Reading an ATP-cone binder, one mutation at a time

The target is an ATP-cone domain-containing protein, and the binder is a 90-residue minibinder.

Target sequence: MPKTVIKKDGRKEPFIKEKIVVSAVKSGASVEVARDIAEKIEEHPKDEIKTLWIRKQVSDELKLHNPDWLKRWYSYDKNVKRLHKYGY

Starting binder sequence: SENGLTKEDYRELDRVYSSIAGNPGPSDEEVLDFLQVRFKALKKQGSPKARKQIRETYEIARNMAKHISPSDPVAKKYDELLAEIERELQ

The two are predicted to dock like this:
Amino acid sequence: MPKTVIKKDGRKEPFIKEKIVVSAVKSGASVEVARDIAEKIEEHPKDEIKTLWIRKQVSDELKLHNPDWLKRWYSYDKNVKRLHKYGY
Amino acid sequence: SENGLTKEDYRELDRVYSSIAGNPGPSDEEVLDFLQVRFKALKKQGSPKARKQIRETYEIARNMAKHISPSDPVAKKYDELLAEIERELQ
């Protein structure tokens, strides 16, 4: 079960699954889906995990649910489609 | 307007969504900013769907607050957001 996240520059921060939930919701996922993704990552057996590994796990899960969420995860969409999909 | 959201509301939502998309480790304050803007927008919508999403937003804010040191200045801001949402849900 992860307790520590290792950032790209080597810094260590606490693992807080709710930050993964927020990041997935920002990409367009429902809270239910975002929580499922975060819980799968929390089930990983290692105490320390890398931010880059988390990013890959989230991107793989988003792709399975909706490729448009994956697109928003990696890049900013300049039109207002992100706001429309978020329910505004 | 019918949905209660102004052009400024949409621009503010776009700003906070753009700032941390694809980042699995936003700061505590970046999360707070997102939750505040989300709550404000959902409150203006006023639908049963928006009310469910307000409850979900409350749960996220509560879970974040558990991880924040009481000595961190942002802790009071999370407490204020939680109280504000509680009043809306009463």

Every structure here is computed, and each change in binding is judged by a prediction model, not measured in a lab.

Does Y17L/D28A leave the binding affinity of the binder intact? In the starting design, Y17 lies on the binder's first helix and rests its ring against the target's K26, while D28, at the start of the second helix, forms a salt bridge with the target's K19.

No, the predicted affinity drops. L17 now leans on the target's W69 instead of K26, A28 has no steady partner, and the whole pose shifts. Leucine has no ring and alanine no charge, so either loss may contribute; the pair doesn't tell us which. The starting design remains the best design so far.

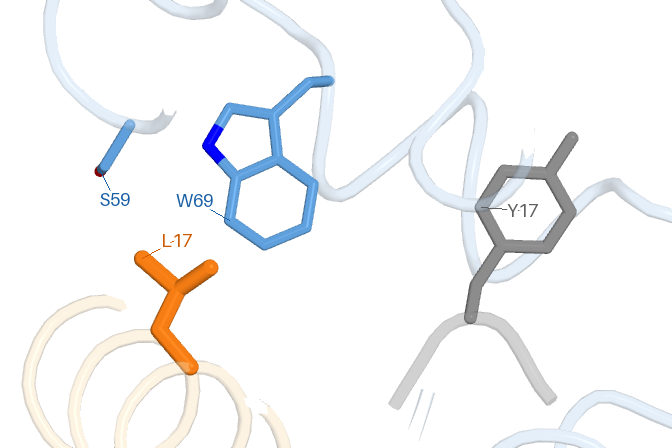
Y17L near the target's S59 and W69, with the old side chain in gray, the new one in orange and the target in blue. Here and below, any dashes link polar atoms that lie close in one sampled model; some don't hold up in repeat predictions, and the text doesn't count them.

How does M64I alter the way the binder recognises the target? M64 sits on the third helix of the starting design, where its long, flexible side chain lies across the target's E18 and K19.

Recognition is predicted to worsen a great deal. I64 still reaches E18 but loses K19. The pose moves, and although the binder's E59 gains a salt bridge with the target's R35, G22 loses its backbone pairing with W73. This mutation stands alone, so the drop belongs to it; probably the shorter side chain can't cover the same ground. It is not kept.

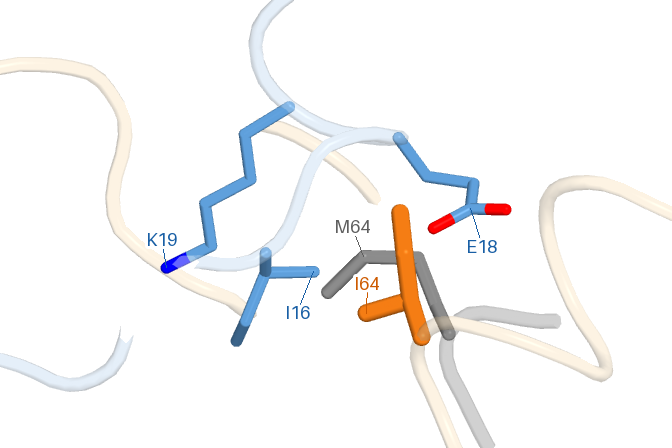
M64I beside the target's E18 and K19, with I16 nearby.

Would you expect S27R/N63F to improve, impair or maintain binding? Both positions are still as they were at the start. S27, in the loop before the second helix, has only a glancing contact with the target's K19. N63, on the third helix, hydrogen-bonds to the target's E18 and lies against it.

It likely impairs binding, and severely: the model can't settle on a trustworthy pose, so there are no new contacts to read. One plausible factor is that phenylalanine's side chain can't make the hydrogen bond that asparagine offers E18, though R27 may share the blame. The starting design still leads.

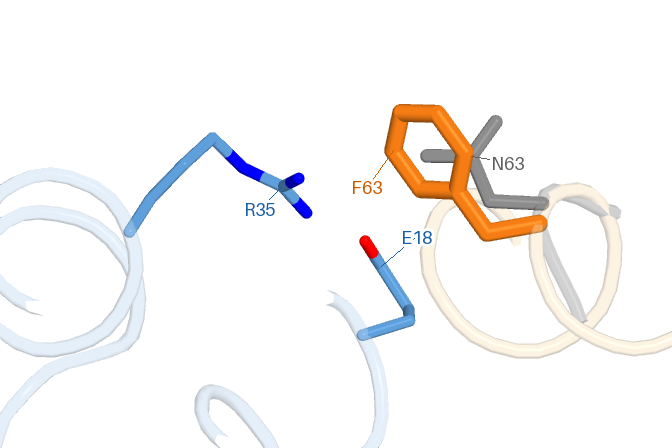
N63F laid onto the earlier design's pose, near the target's E18 and R35.

Does the I20D/A21P/D28H variant hold on to the target more tightly? I20 and A21 are neighbours in the loop after the first helix. I20 rests on the target's K26, and A21 lightly meets R72 and W73. D28 still has its salt bridge with K19.

Seemingly yes, by prediction. D20 now lies against the target's Y76, P21 covers K26 and R72, and H28 keeps only faint contact with I16 and K19. An acidic residue at 20 probably suits surroundings rich in lysine and arginine, but the gain belongs to the trio as a whole. All three mutations carry forward in the new best design so far.

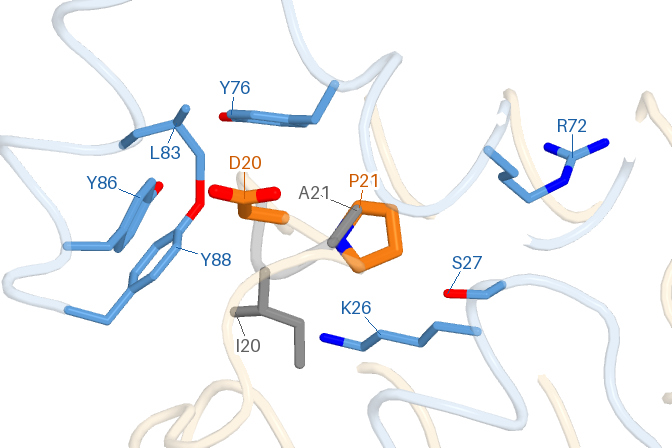
I20D and A21P among the target's K26, R72 and Y76.

Does P24V/F34L leave the binding affinity of the binder intact? In the best design so far, P24 sits in the loop between the first two helices, touching the target's T51, I54, R55 and Y88. F34, on the second helix, presses its ring against V22, V25 and K26.

No, affinity is predicted to fall sharply, and again no reliable pose emerges. Leucine is smaller than phenylalanine and lacks its flat ring, so it may fill the space beside the valines less well. The change at P24 could matter just as much. Neither mutation is kept.

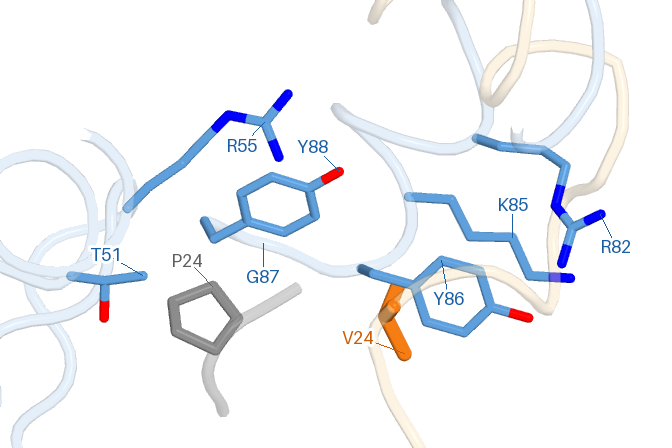
P24V laid onto the earlier design's pose, near the target's T51, R55 and Y88.

How does N3L/E56L alter the way the binder recognises the target? N3, in the binder's opening loop, uses its side chain to hydrogen-bond to the backbone of the target's V25, and it pairs backbone to backbone with G28. E56, on the third helix, rests against V31.

Recognition is predicted to become much worse. L3 finds no steady partner, while L56 stays on V31. The pose shifts: Y17 regains K26 and E59 pairs with R35, but the binder's V31 leaves the target's V22. Leucine's side chain can't form hydrogen bonds, which may explain what is lost at position 3, although the two mutations are not separated. The best design so far is unchanged.

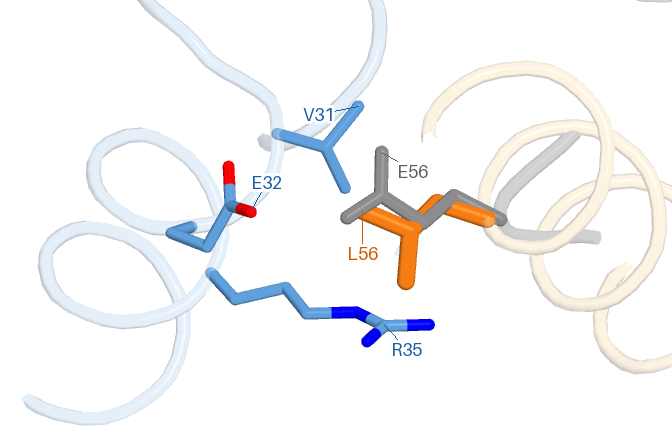
E56L beside the target's V31, E32 and R35.

Would N23T improve, impair or maintain binding? N23 is in the same loop as P24. Its backbone hydrogen-bonds to the target's S23, and its side chain lies against Y88.

It likely impairs binding. T23 keeps neither contact, and the pose shifts. Since the lost hydrogen bond came from the backbone, which threonine also has, the loop itself has probably moved away. Asparagine stays.

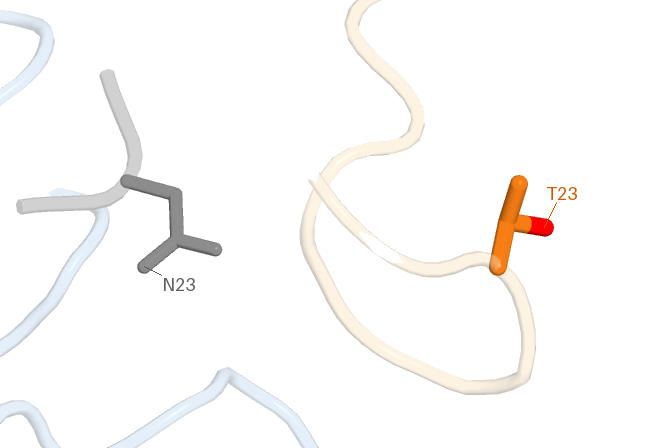
N23T with the old binder laid onto the new pose, where no target residue is close enough to be drawn.

Does the S18V/E56K/I60M variant hold on to the target more tightly? S18, near the end of the first helix, grazes the target's Y76. E56 rests on V31, and I60, one turn further along the third helix, sits against V21 and V31.

Seemingly not; its grip is predicted to loosen badly. V18 only brushes L52, K56 lies against R35, and M60 touches E18 and V21 but no longer V31. Elsewhere P24 lets go of T51, F34 of K26 and M64 of K19. Placing a lysine beside the target's arginine probably adds repulsion, but three changes arrived together. All are dropped.

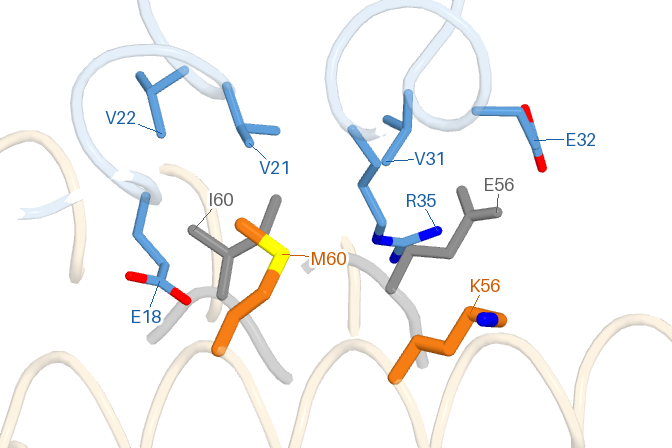
E56K and I60M near the target's V21, V31 and R35.

Does E2P/E30Q leave the binding affinity of the binder intact? E2, in the opening loop, rests on the target's S30 and W69. E30, on the second helix, comes only lightly near K26.

No, affinity is predicted to drop steeply. Neither P2 nor Q30 has a steady contact, and the pose shifts. Both mutations remove a negative charge, which may cost something against a target with so many lysines, but the pair can't be split. The best design so far keeps both glutamates.

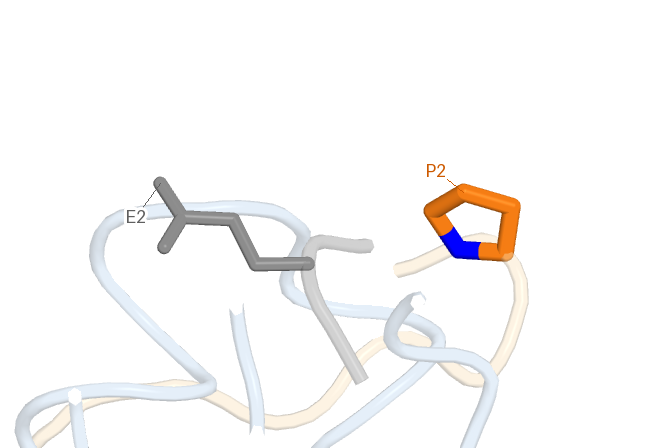
E2P with the old binder laid onto the new pose, where no target residue is close enough to be drawn.

How does S19L/I60Q alter the way the binder recognises the target? S19, at the start of the loop after the first helix, has slight contact with the target's K26 and Y76. I60 is back in place against V21 and V31.

Recognition is predicted to worsen greatly, with no dependable pose to inspect. Glutamine puts a polar group where isoleucine had met two valines, a likely mismatch, though L19 could also be at fault. Both mutations are discarded.

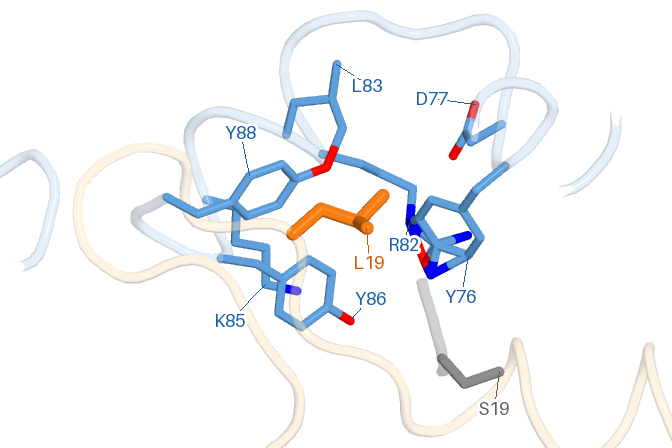
S19L laid onto the earlier design's pose, near the target's Y76, D77 and R82.

Would you expect H28I/L35T/I60S to improve, impair or maintain binding? H28 and L35 are both on the second helix; H28 lightly touches the target's I16 and K19, and L35 just meets V22. I60 again starts from its place on V21 and V31.

It likely impairs binding, by a wide margin, and the model offers no pose it can stand behind. Serine is small and polar, so it probably leaves the valines poorly covered, but the other two changes can't be cleared. The best design so far stands.

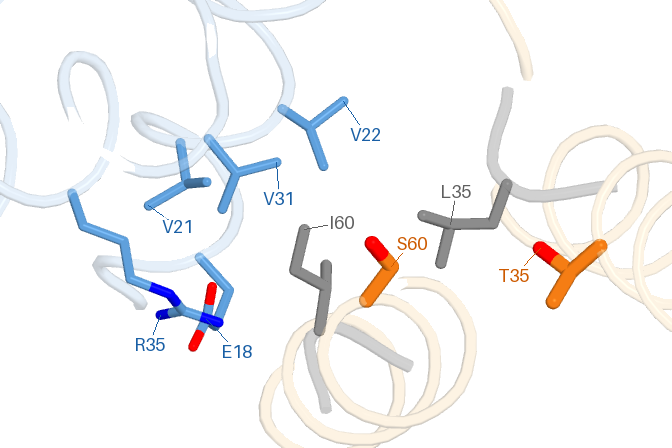
L35T and I60S laid onto the earlier design's pose, near the target's V21, V22 and V31.

Does the Y10K variant hold on to the target more tightly? Y10 is on the first helix. Its side chain hydrogen-bonds to the backbone of the target's K26 and lies against R72.

Seemingly yes, according to the prediction, even though K10 has no steady contact of its own. The pose shifts, and other residues take up the work: Y17 rests on K26, S19 hydrogen-bonds to K26, and P24 reaches W73. Those gains may outweigh what the tyrosine gave, but the contacts don't show why lysine in particular helps. Y10K joins the earlier trio in the best design so far.

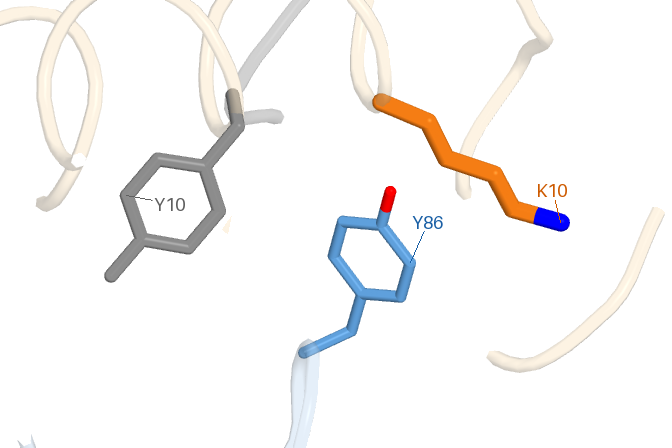
Y10K with the old binder laid onto the new pose, near the target's Y86.

Does L5V/I60T leave the binding affinity of the binder intact? L5, in the opening loop, has no steady contact in the current best. I60 now touches the target's E18 as well as V21 and V31.

No, affinity is predicted to fall far. V5 is as idle as L5 was. T60 keeps E18 and gains a hydrogen bond to R35, but it loses both valines. That bond probably doesn't repay the lost greasy contact, although L5V can't be wholly excluded. Neither mutation is kept.

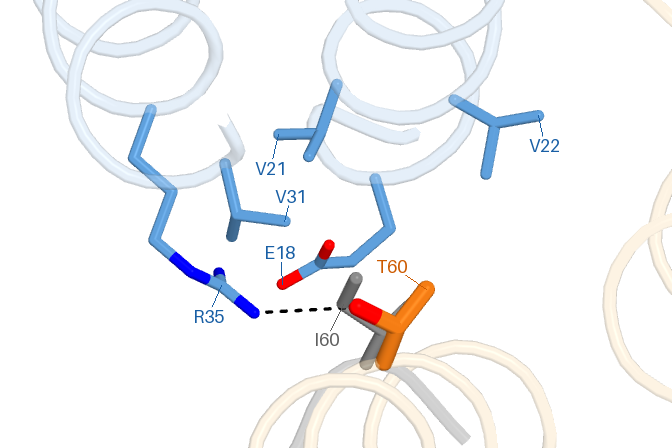
I60T beside the target's E18, V21, V31 and R35.

How does H28F/E56D alter the way the binder recognises the target? H28 still makes only light contact with I16 and K19, and E56 still rests on V31.

Recognition is predicted to be essentially unchanged. F28 sits more firmly on I16, and D56 stays on V31. Aspartate keeps glutamate's negative charge, which may be why the swap at 56 is tolerated. With no clear gain, the best design so far keeps H28 and E56.

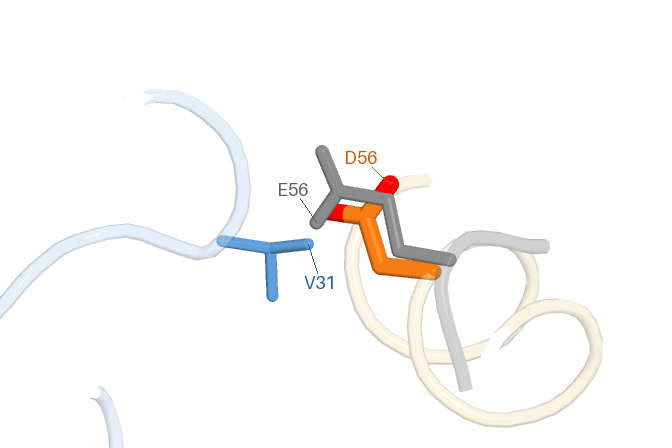
E56D beside the target's V31.

Would P26F/V31D/R38Y improve, impair or maintain binding? P26, in the loop before the second helix, packs against the target's K19 and hydrogen-bonds to it through its backbone. The binder's V31, on the second helix, meets the target's V22, and R38, further along, brushes V25 and V31.

It likely impairs binding severely. F26 keeps the backbone bond but turns to K26, D31 forms a salt bridge with K19, and Y38 lies on V25. Meanwhile S19 and G22 lose their backbone bonds to the target. A charged aspartate probably fits poorly where valine met valine, new salt bridge or not, but the three changes remain tangled. None is retained.

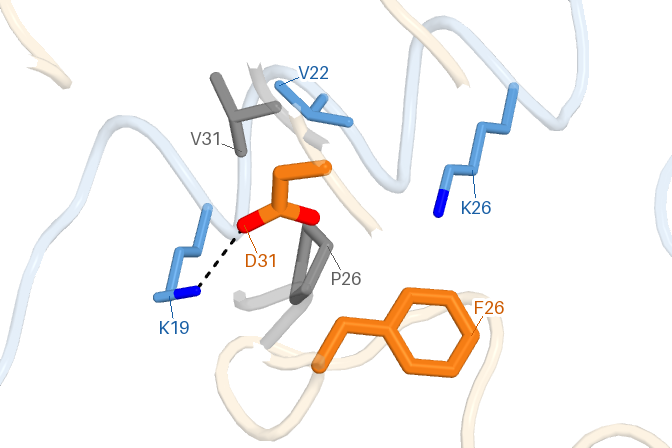
P26F and V31D near the target's K19, V22 and K26.

Does the S19Q/G25H variant hold on to the target more tightly? S19 hydrogen-bonds to the target's K26 through both backbone and side chain. G25, in the loop between the first two helices, has no side chain to offer and only skims K7 and K19.

Seemingly yes, by prediction. Q19 keeps just the backbone bond, while H25 settles among V5, E13, F15 and K19. Its backbone bonds to K7, and its side chain bonds to E13 and to the backbone of I16. Histidine is both aromatic and polar, which probably suits this mixed pocket, though Q19 came along with it. Both mutations enter the best design so far.

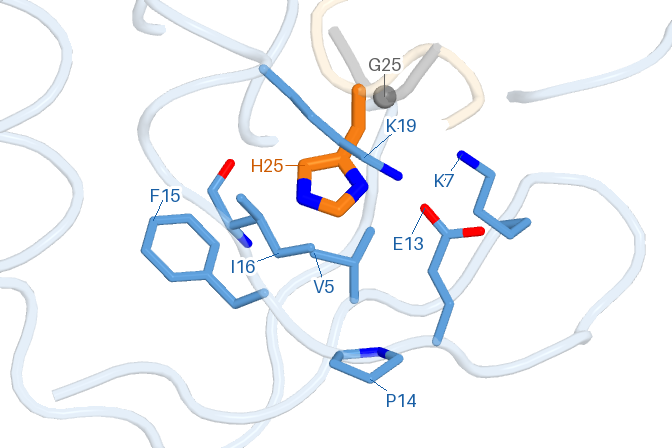
G25H among the target's V5, K7, E13, F15, I16 and K19.

Does S18A/P21R/P26L leave the binding affinity of the binder intact? S18 now hydrogen-bonds to the target's R72. P21 lies on K26, R72 and W73 and forms a backbone bond to S23. P26 still holds K19.

No, the predicted affinity drops. A18 only grazes Y76. R21 bonds to the backbone of R72 and stays on W73, but loses K26 and S23. L26 keeps its backbone bond to K19 while leaning on K26. Arginine brings positive charge to an already positive patch, a likely drawback, but the loss is shared among three mutations. The best design so far holds.

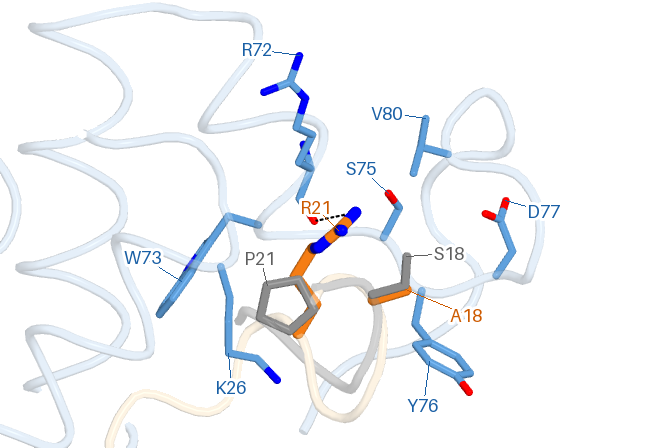
S18A and P21R near the target's K26, R72, W73 and Y76.

How does P21K/R38K alter the way the binder recognises the target? P21 is again in its place on K26, R72 and W73, with its backbone bond to S23. R38 has only light contact with V25 and V31.

Recognition is predicted to worsen. K21 barely meets W73, and K38 merely brushes V25. Nearby, Q19 loses its backbone bond to K26 and D20 its contact with Y76, while V16, P24 and V31 pick up contacts. Lysine probably repels the basic residues that proline could lie against; R38K keeps the charge at 38, yet its share is unproven. Neither mutation is kept.

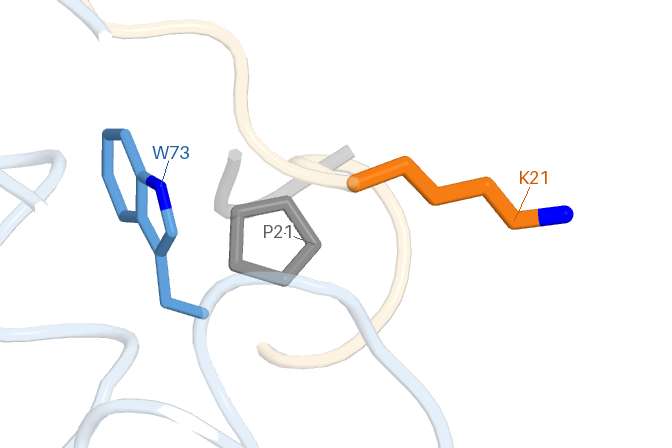
P21K with the old binder laid onto the new pose, near the target's W73.

That was the last step, so the overall best is the design carrying Y10K/S19Q/I20D/A21P/G25H/D28H, predicted to bind far better than the starting design.

Final binder sequence: SENGLTKEDKRELDRVYSQDPGNPHPSHEEVLDFLQVRFKALKKQGSPKARKQIRETYEIARNMAKHISPSDPVAKKYDELLAEIERELQ

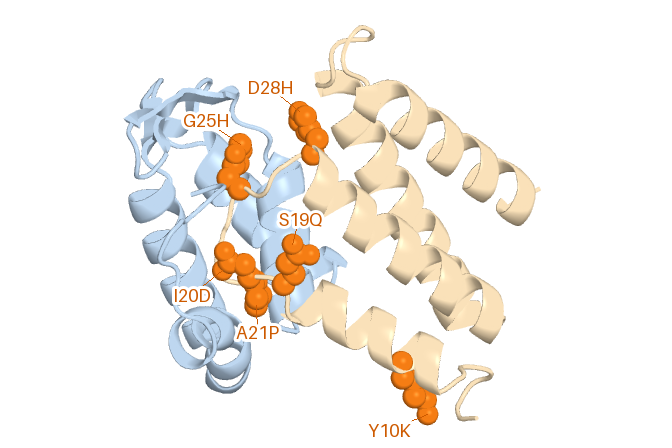
The whole final complex, with the target in pale blue, the binder in pale orange and the side chains that differ from the start as orange spheres.

What does this target want from a binder? The predictions favor a well-fitted loop from 19 to 26. Position 20 suits an acid: in the final model D20 forms a salt bridge with the target's R82 and touches Y76, despite D77's like charge close by. Position 21 favors a compact, uncharged proline against K26, R72 and W73; arginine and lysine there both came with predicted losses, though never alone. N23 is worth keeping, as its swap to threonine was tested by itself. Position 25 appears to reward histidine, which can both pack and hydrogen-bond.

On the helices, keep greasy side chains facing the target's valines. I60 is the clearest case: methionine, glutamine, serine and threonine each appeared in a much weaker variant, always with company. F34 and the binder's V31 probably matter for similar reasons. M64 should stay long and flexible, since isoleucine alone was predicted to cost a lot. N63 can hydrogen-bond to E18, and position 56 seems safest with an acid, not lysine beside R35.

Some positions are freer. Tyrosine at 10 is not needed, and lysine is predicted to do better. Position 28 accepts histidine, and phenylalanine looked neutral alongside E56D. Above all, avoid adding positive charge near K26, R72 and R35, and avoid polar replacements against V21 and V31, even when they bring a new hydrogen bond.